User: I have two chains to talk through. The target is Transcriptional regulator GfcR from Archaeoglobus fulgidus, possibly one domain of it: MTKIETLVERARRLKEKGLTTEEIADELNVSRETALWLITRVGETPPSDIYVEWRELTKPSRLRLVAMAMADMIVSEVKEDIEVVVGIATSGIPLAAMVAEELGCEFTIYYPRKFKTDEEKPKGGILSENFARVSGKKCAIVDDITSTGRSIKEAIEVIEANDGKAVCAAVIVNKRGGNEIEGIPLLSMLKILRI
The binder is a nanobody, the starting parent sequence: QVQLQESGGGLVQAGGSLRLSCAASGTISKQNAMGWYRQAPGKEREFVATITSRGRTIYADSVKGRFTISRDNAKNTVYLQMNSLKPEDTAVYYCAVLRLFSYVPVSGVDYWGQGTQVTVSS
Where does the nanobody sit?

Model: Its three CDR loops cover a patch built from target helix residues R64, M68, A71, D72, V75, S76, E101, E102 and L103, plus loop residues E80, D81, I82 and G104. The patch mixes acidic side chains with greasy ones. From the binder, CDR1 places S29, K30 and Q31 near D81, I82 and L103. CDR2 brings R54 to E101 and R56 to E102, and CDR3 lays R99, L100 and F101 along V75, D72 and neighbors. Numbers simply count along each chain, not by an antibody scheme. Both the structures and the binding outcomes here come from computation; nothing was measured.

User: Let me start with S102N. S102 is in CDR3 and has no steady contact with the target. Would S102N hurt how this binder sticks to the target?

Model: Yes, it's predicted to hurt. N102 has no reliably modelled position, so there are no new contacts to read. With no steady contact lost either, the contacts don't explain the drop. Asn is larger than Ser, and that may matter in a crowded loop, but this is a guess. The parent sequence stays as it was.

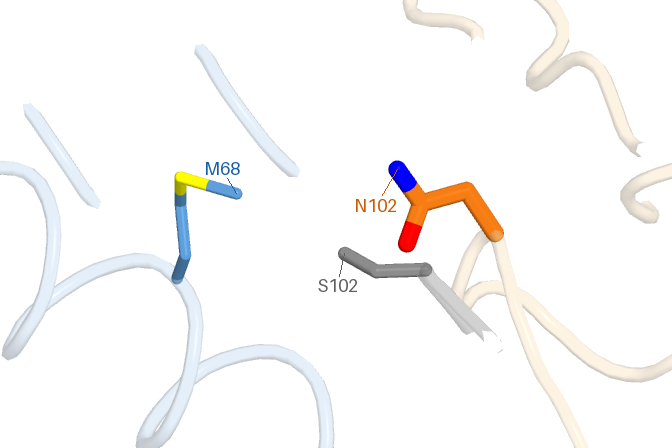
S102N laid onto the parent's pose, with the old side chain in gray, the new one in orange and target residue M68 in blue. Each close-up shows one of several predicted models, with close polar atoms joined by dashes; some don't hold up in repeat predictions, and the text doesn't count them.

User: Now a double variant, Q31H with L100F. Q31, in CDR1, packs against D81 and L103 of the target, and its side chain hydrogen-bonds to the backbone of I82 and L103. L100, in CDR3, packs against V75, E102 and L103. Is the pair an upgrade over the parent sequence for binding?

Model: No, it's a predicted downgrade. Neither H31 nor F100 settles into a trustworthy placement. One possible reason is that both replacements are rings, bulkier than what they replace, at spots already in close contact. The two mutations came together, so neither can be singled out. The parent sequence is unchanged.

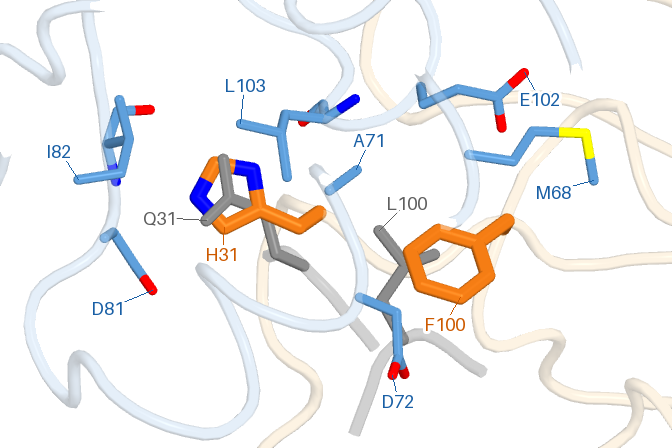
Q31H and L100F, shown with target residues M68, A71, D72, D81, I82, E102 and L103.

User: What about S29Y? S29 is a CDR1 residue that hydrogen-bonds to D81 on the target. Does S29Y leave binding intact?

Model: No, it's predicted to impair binding. The model gives Y29 no dependable position. Tyr still carries a hydroxyl, but on a much larger aromatic side chain, so size is the likelier problem than polarity. The parent sequence keeps S29.

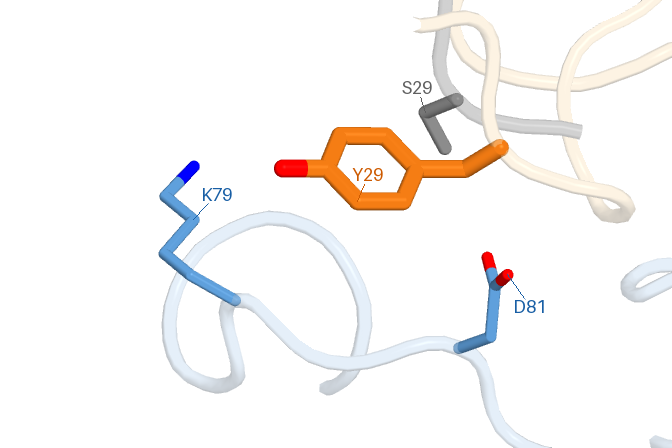
S29Y, shown with target residues K79 and D81.

User: Next, R56G in CDR2. R56 forms a salt bridge with the target's E102 and packs on M68, though it also lies near R64, which has the same charge. Can I order R56G without worrying about losing binding?

Model: No, predicted binding likely drops. G56 isn't placed with any confidence, but glycine has no side chain with which to replace the salt bridge or the packing. Losing those probably outweighs any relief from the nearby R64. R56 stays in the parent sequence.

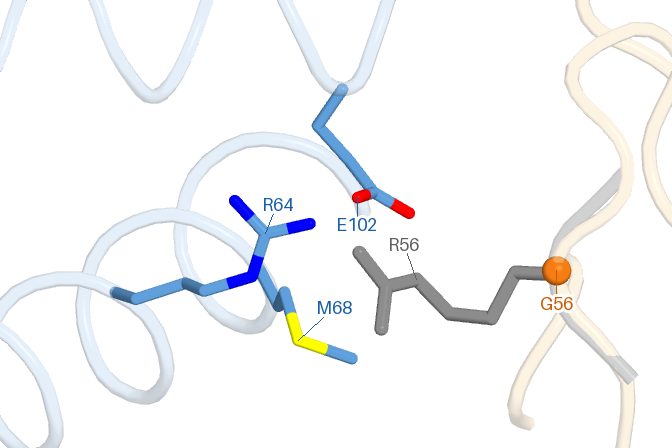
R56G laid onto the parent's pose, with target residues R64, M68 and E102.

User: Then S29A together with R99T. S29 has its hydrogen bond to D81. R99, in CDR3, hydrogen-bonds through its side chain to the backbone of V75 and packs on V75 and K79, despite sharing K79's positive charge. Would this pair hurt how the binder sticks to the target?

Model: Yes, it's predicted to hurt. Neither new residue has a position worth trusting. Ala can't make the side-chain hydrogen bond that Ser made, and Thr is shorter than Arg and uncharged, so both sites probably lose something. How much each contributes can't be told from a double variant. The parent sequence carries on unchanged.

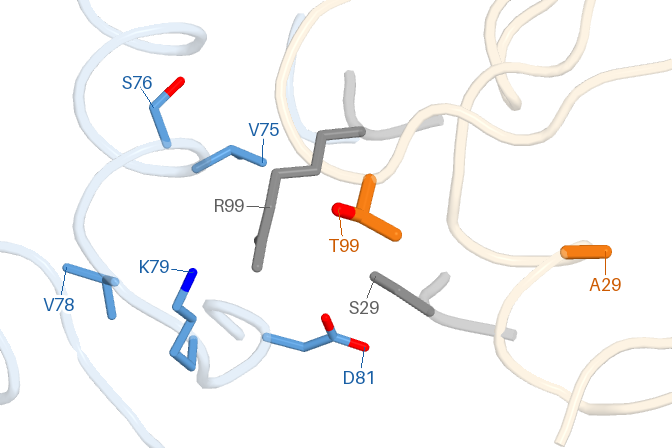
S29A and R99T laid onto the parent's pose, with target residues V75, S76, V78, K79 and D81.

User: Another pair: S29F with R56G. That again touches the S29 hydrogen bond to D81, and R56 with its E102 salt bridge and M68 packing. Is it an upgrade over the parent sequence?

Model: No, it's a downgrade by prediction. F29 and G56 are both left without a clear modelled position. R56G was already predicted to be harmful alone, and Phe, large and nonpolar, is a doubtful neighbor for the charged D81. Still, S29F's own share isn't isolated here. Neither mutation is kept.

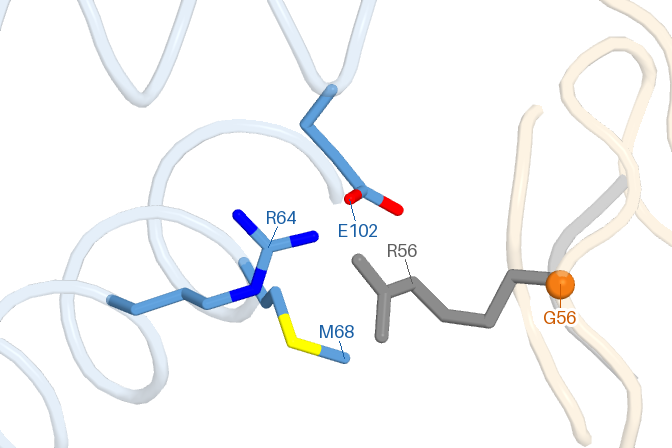
R56G from the S29F, R56G variant, laid onto the parent's pose with target residues R64, M68 and E102.

User: Back to CDR1 with Q31N. Q31 packs on D81 and L103 and hydrogen-bonds to the backbone of I82 and L103. Does Q31N leave binding intact?

Model: Yes, and it's predicted to improve it. N31 keeps both hydrogen bonds and packs on I82 and L103. Asn has the same amide as Gln on a shorter side chain, which probably suits this spot better. The whole pose also shifts: R54 gives up its hydrogen bond to the E101 backbone and gains a salt bridge with E106 plus packing on C105 and E106, while F101 no longer packs on D72. Q31N joins the parent sequence.

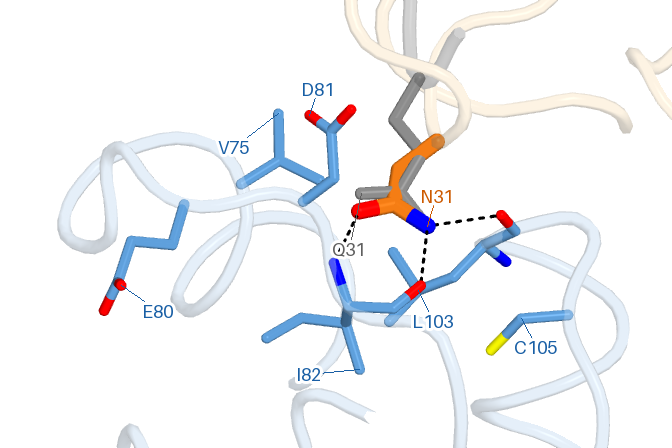
Q31N, shown with target residues V75, E80, D81, I82, L103 and C105.

User: On that new parent, consider Y103M in CDR3. Y103 packs on the target's M68. Can I order Y103M without worrying about losing binding?

Model: No, predicted binding likely drops, and by a lot. M103 has no firm modelled position. Met is greasy too, so hydrophobicity alone isn't enough; the aromatic ring of Tyr, or its hydroxyl, is probably what matters. Y103 stays.

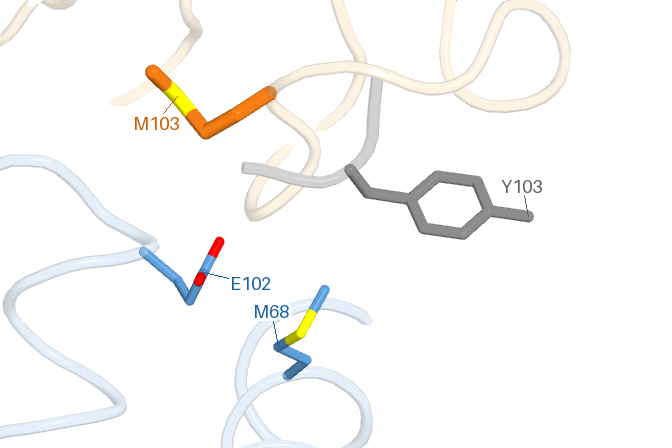
Y103M laid onto the parent's pose, with target residues M68 and E102.

User: Now CDR2, with T52S and R54G together. T52 packs on G104. R54 packs on G104, C105 and E106 and holds the salt bridge with E106. Would this hurt how the binder sticks to the target?

Model: No, it should help, according to the prediction. S52 and G54 each make only slight contact with G104, but the unchanged S53 gains a side-chain hydrogen bond to the G104 backbone. A smaller loop may fit more easily here, though the contacts alone don't show why that outweighs a lost salt bridge. The credit belongs to the pair. Both mutations enter the parent sequence.

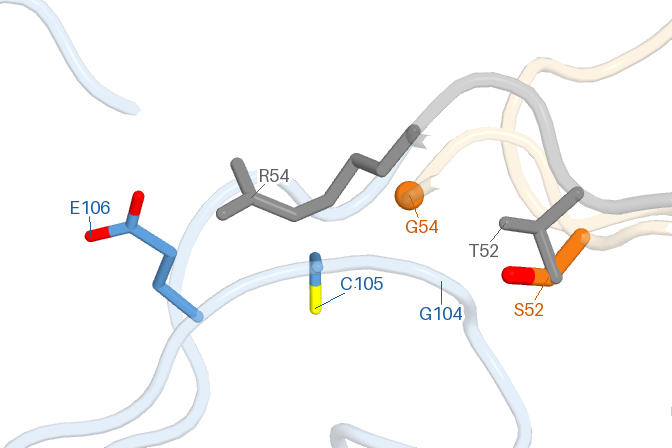
T52S and R54G, shown with target residues G104, C105 and E106.

User: Next, R56K with R99F. In the current parent, R56 forms a salt bridge with E101, and R99 has one with D72 plus a hydrogen bond to S76. Is this an upgrade over the parent sequence?

Model: No, it's a large predicted downgrade. K56 and F99 both lack a believable placement. Lys keeps the positive charge, while Phe removes the one facing D72, so the change at 99 is the easier one to suspect. The pairing prevents a firm assignment. Both arginines stay.

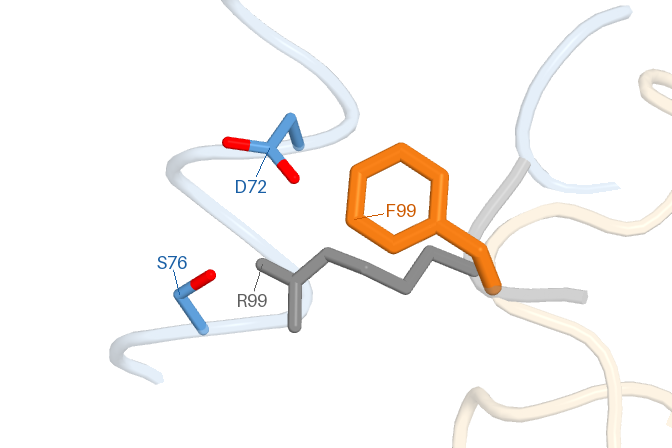
R99F from the R56K, R99F variant, with target residues D72 and S76.

User: Then N32K. N32 is in CDR1 and makes only a faint contact with V75. Does N32K leave binding intact?

Model: Yes, and the prediction is that it improves it. K32 now packs properly on V75, likely because its longer side chain has more hydrocarbon to offer. Elsewhere, S102 picks up a hydrogen bond to the target's R64. N32K is carried forward.

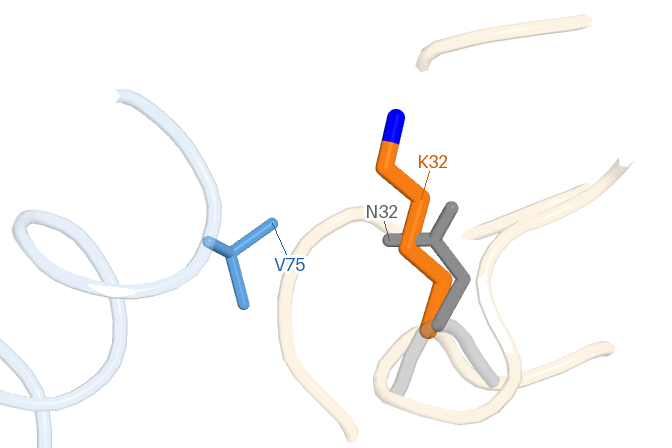
N32K, shown with target residue V75.

User: Now S52F and R99G. S52 only grazes G104, while R99 has its salt bridge with D72. Can I order this pair without worrying about losing binding?

Model: No, predicted binding likely drops sharply. The model can't settle either F52 or G99. Gly can't form the salt bridge with D72, and Phe puts a large ring where a small residue sat. Either could do damage, and this variant doesn't separate them. The parent sequence stays put.

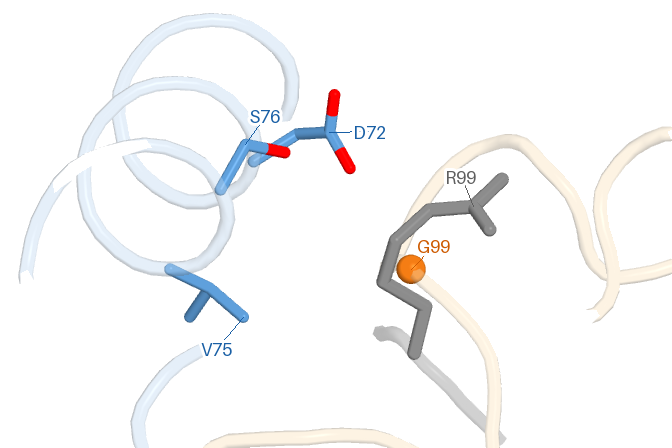
R99G from the S52F, R99G variant, with target residues D72, V75 and S76.

User: In CDR1 again, N31Q with K32R. N31 hydrogen-bonds to the backbone of I82 and L103 and packs on both; K32 packs on V75. Would this pair hurt how the binder sticks to the target?

Model: Yes, it's predicted to hurt badly. Q31 and R32 have no secure modelled positions. Going back to Gln restores the longer side chain that Asn improved on earlier, which may be part of it. Arg keeps the charge of Lys, so charge loss isn't the reason at 32. The shares remain unknown, and N31 and K32 are kept.

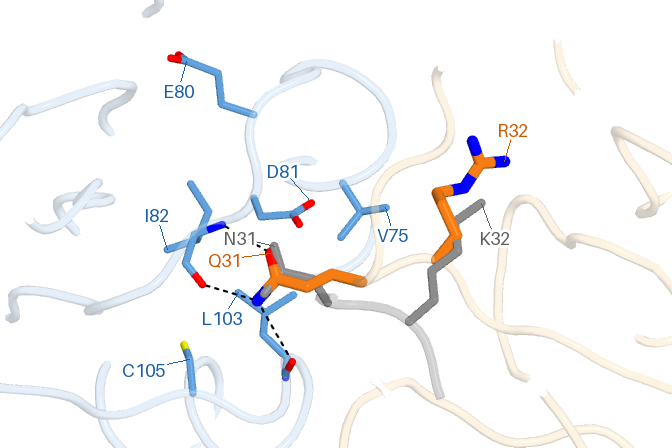
N31Q and K32R, shown with target residues V75, E80, D81, I82, L103 and C105.

User: What about G54K? G54 now shares a backbone-to-backbone hydrogen bond with G104. Is G54K an upgrade over the parent sequence?

Model: No, it's a predicted downgrade. K54 does find partners, packing on G104 and forming a salt bridge with E106, yet the backbone hydrogen bond is no longer seen. That loss may cost more than the new charge pair returns. G54 stays.

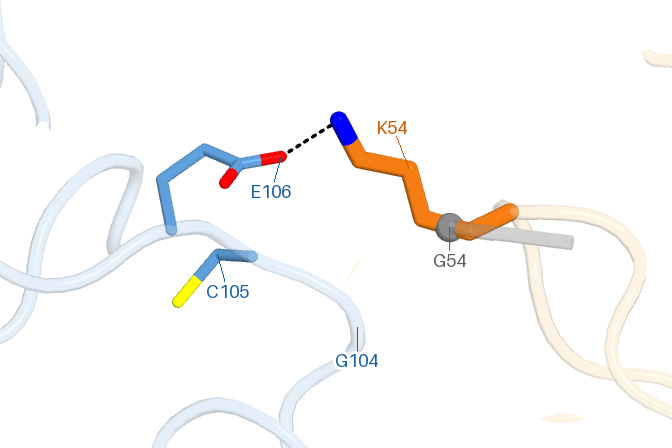
G54K, shown with target residues G104, C105 and E106.

User: Then S102R. S102 now hydrogen-bonds to R64 and E102, with a further hydrogen bond from its own backbone to E102. Does S102R leave binding intact?

Model: No, it's predicted to impair binding severely. R102 isn't confidently placed. Arg is much larger than Ser and brings a positive charge close to the target's R64, which probably outweighs any attraction to E102. S102 is retained.

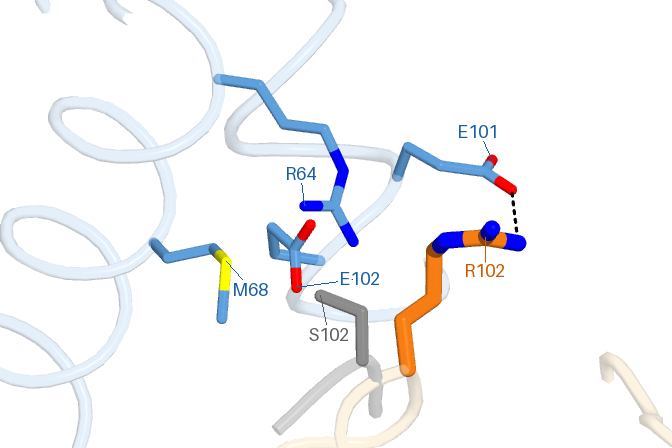
S102R, shown with target residues R64, M68, E101 and E102.

User: And N31G? N31 still has its hydrogen bonds to the I82 and L103 backbone and its packing on both. Can I order N31G without worrying about losing binding?

Model: No, predicted binding likely drops a long way. G31 has no reliable position, and with no side chain it can't supply either the hydrogen bonds or the packing. N31 stays.

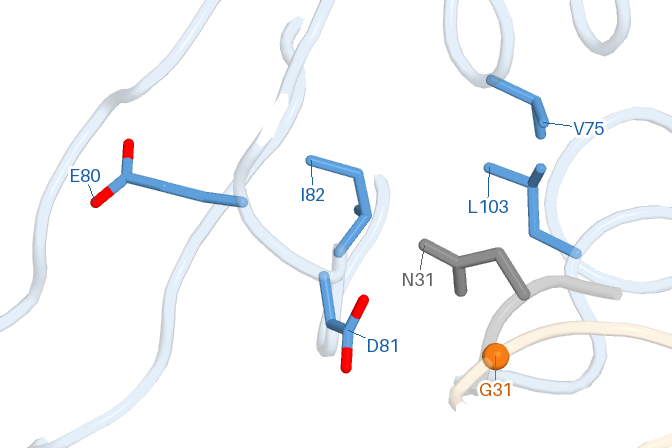
N31G laid onto the parent's pose, with target residues V75, E80, D81, I82 and L103.

User: So where does that leave the sequence?

Model: The best design carries Q31N, N32K, T52S and R54G, and it is predicted to bind far better than the start. Confidence in its modelled interface is moderate, and whether it really binds is unknown. The final sequence: QVQLQESGGGLVQAGGSLRLSCAASGTISKNKAMGWYRQAPGKEREFVATISSGGRTIYADSVKGRFTISRDNAKNTVYLQMNSLKPEDTAVYYCAVLRLFSYVPVSGVDYWGQGTQVTVSS

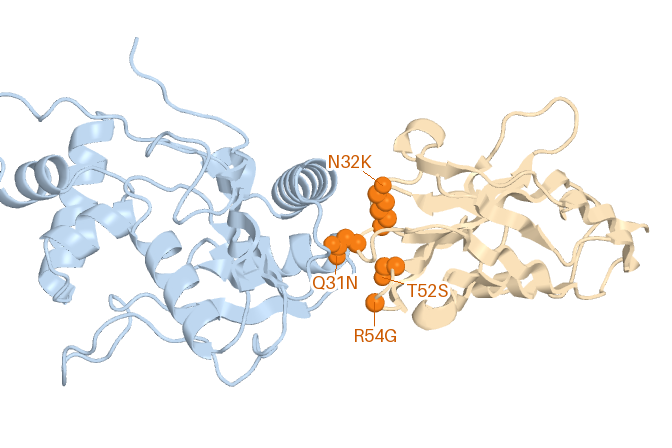
The whole final complex, with the target in pale blue, the binder in pale orange and the side chains that differ from the start as orange spheres.

User: What does this target want from a binder?

Model: In CDR1, the predictions favor a small polar Ser at 29 facing D81, with Tyr worse alone and Ala or Phe worse in pairs. They favor Asn at 31, whose amide reaches the I82 and L103 backbone; Gly fails there, and Gln does less well. Lys at 32 suits V75.

In CDR2, they favor small residues at 52 and 54 beside G104, though T52S and R54G were only credited together. A long charged side chain at 54 isn't favored now, even with E106 in reach. Arg at 56 suits the acidic E101 and E102, and Gly there is predicted to be worse.

In CDR3, Arg at 99 pairs with D72; every replacement came with another mutation, so its importance is likely but not isolated. L100 packs on M68, A71 and D72, and Phe there was only tried in a losing pair. Ser at 102 should stay small, since both Asn and Arg are predicted to hurt, and Tyr at 103 should keep its place against M68.

Overall, the predictions favor positive charge where it meets the target's acids, compact polar residues near its backbone, and no added bulk or charge beside R64.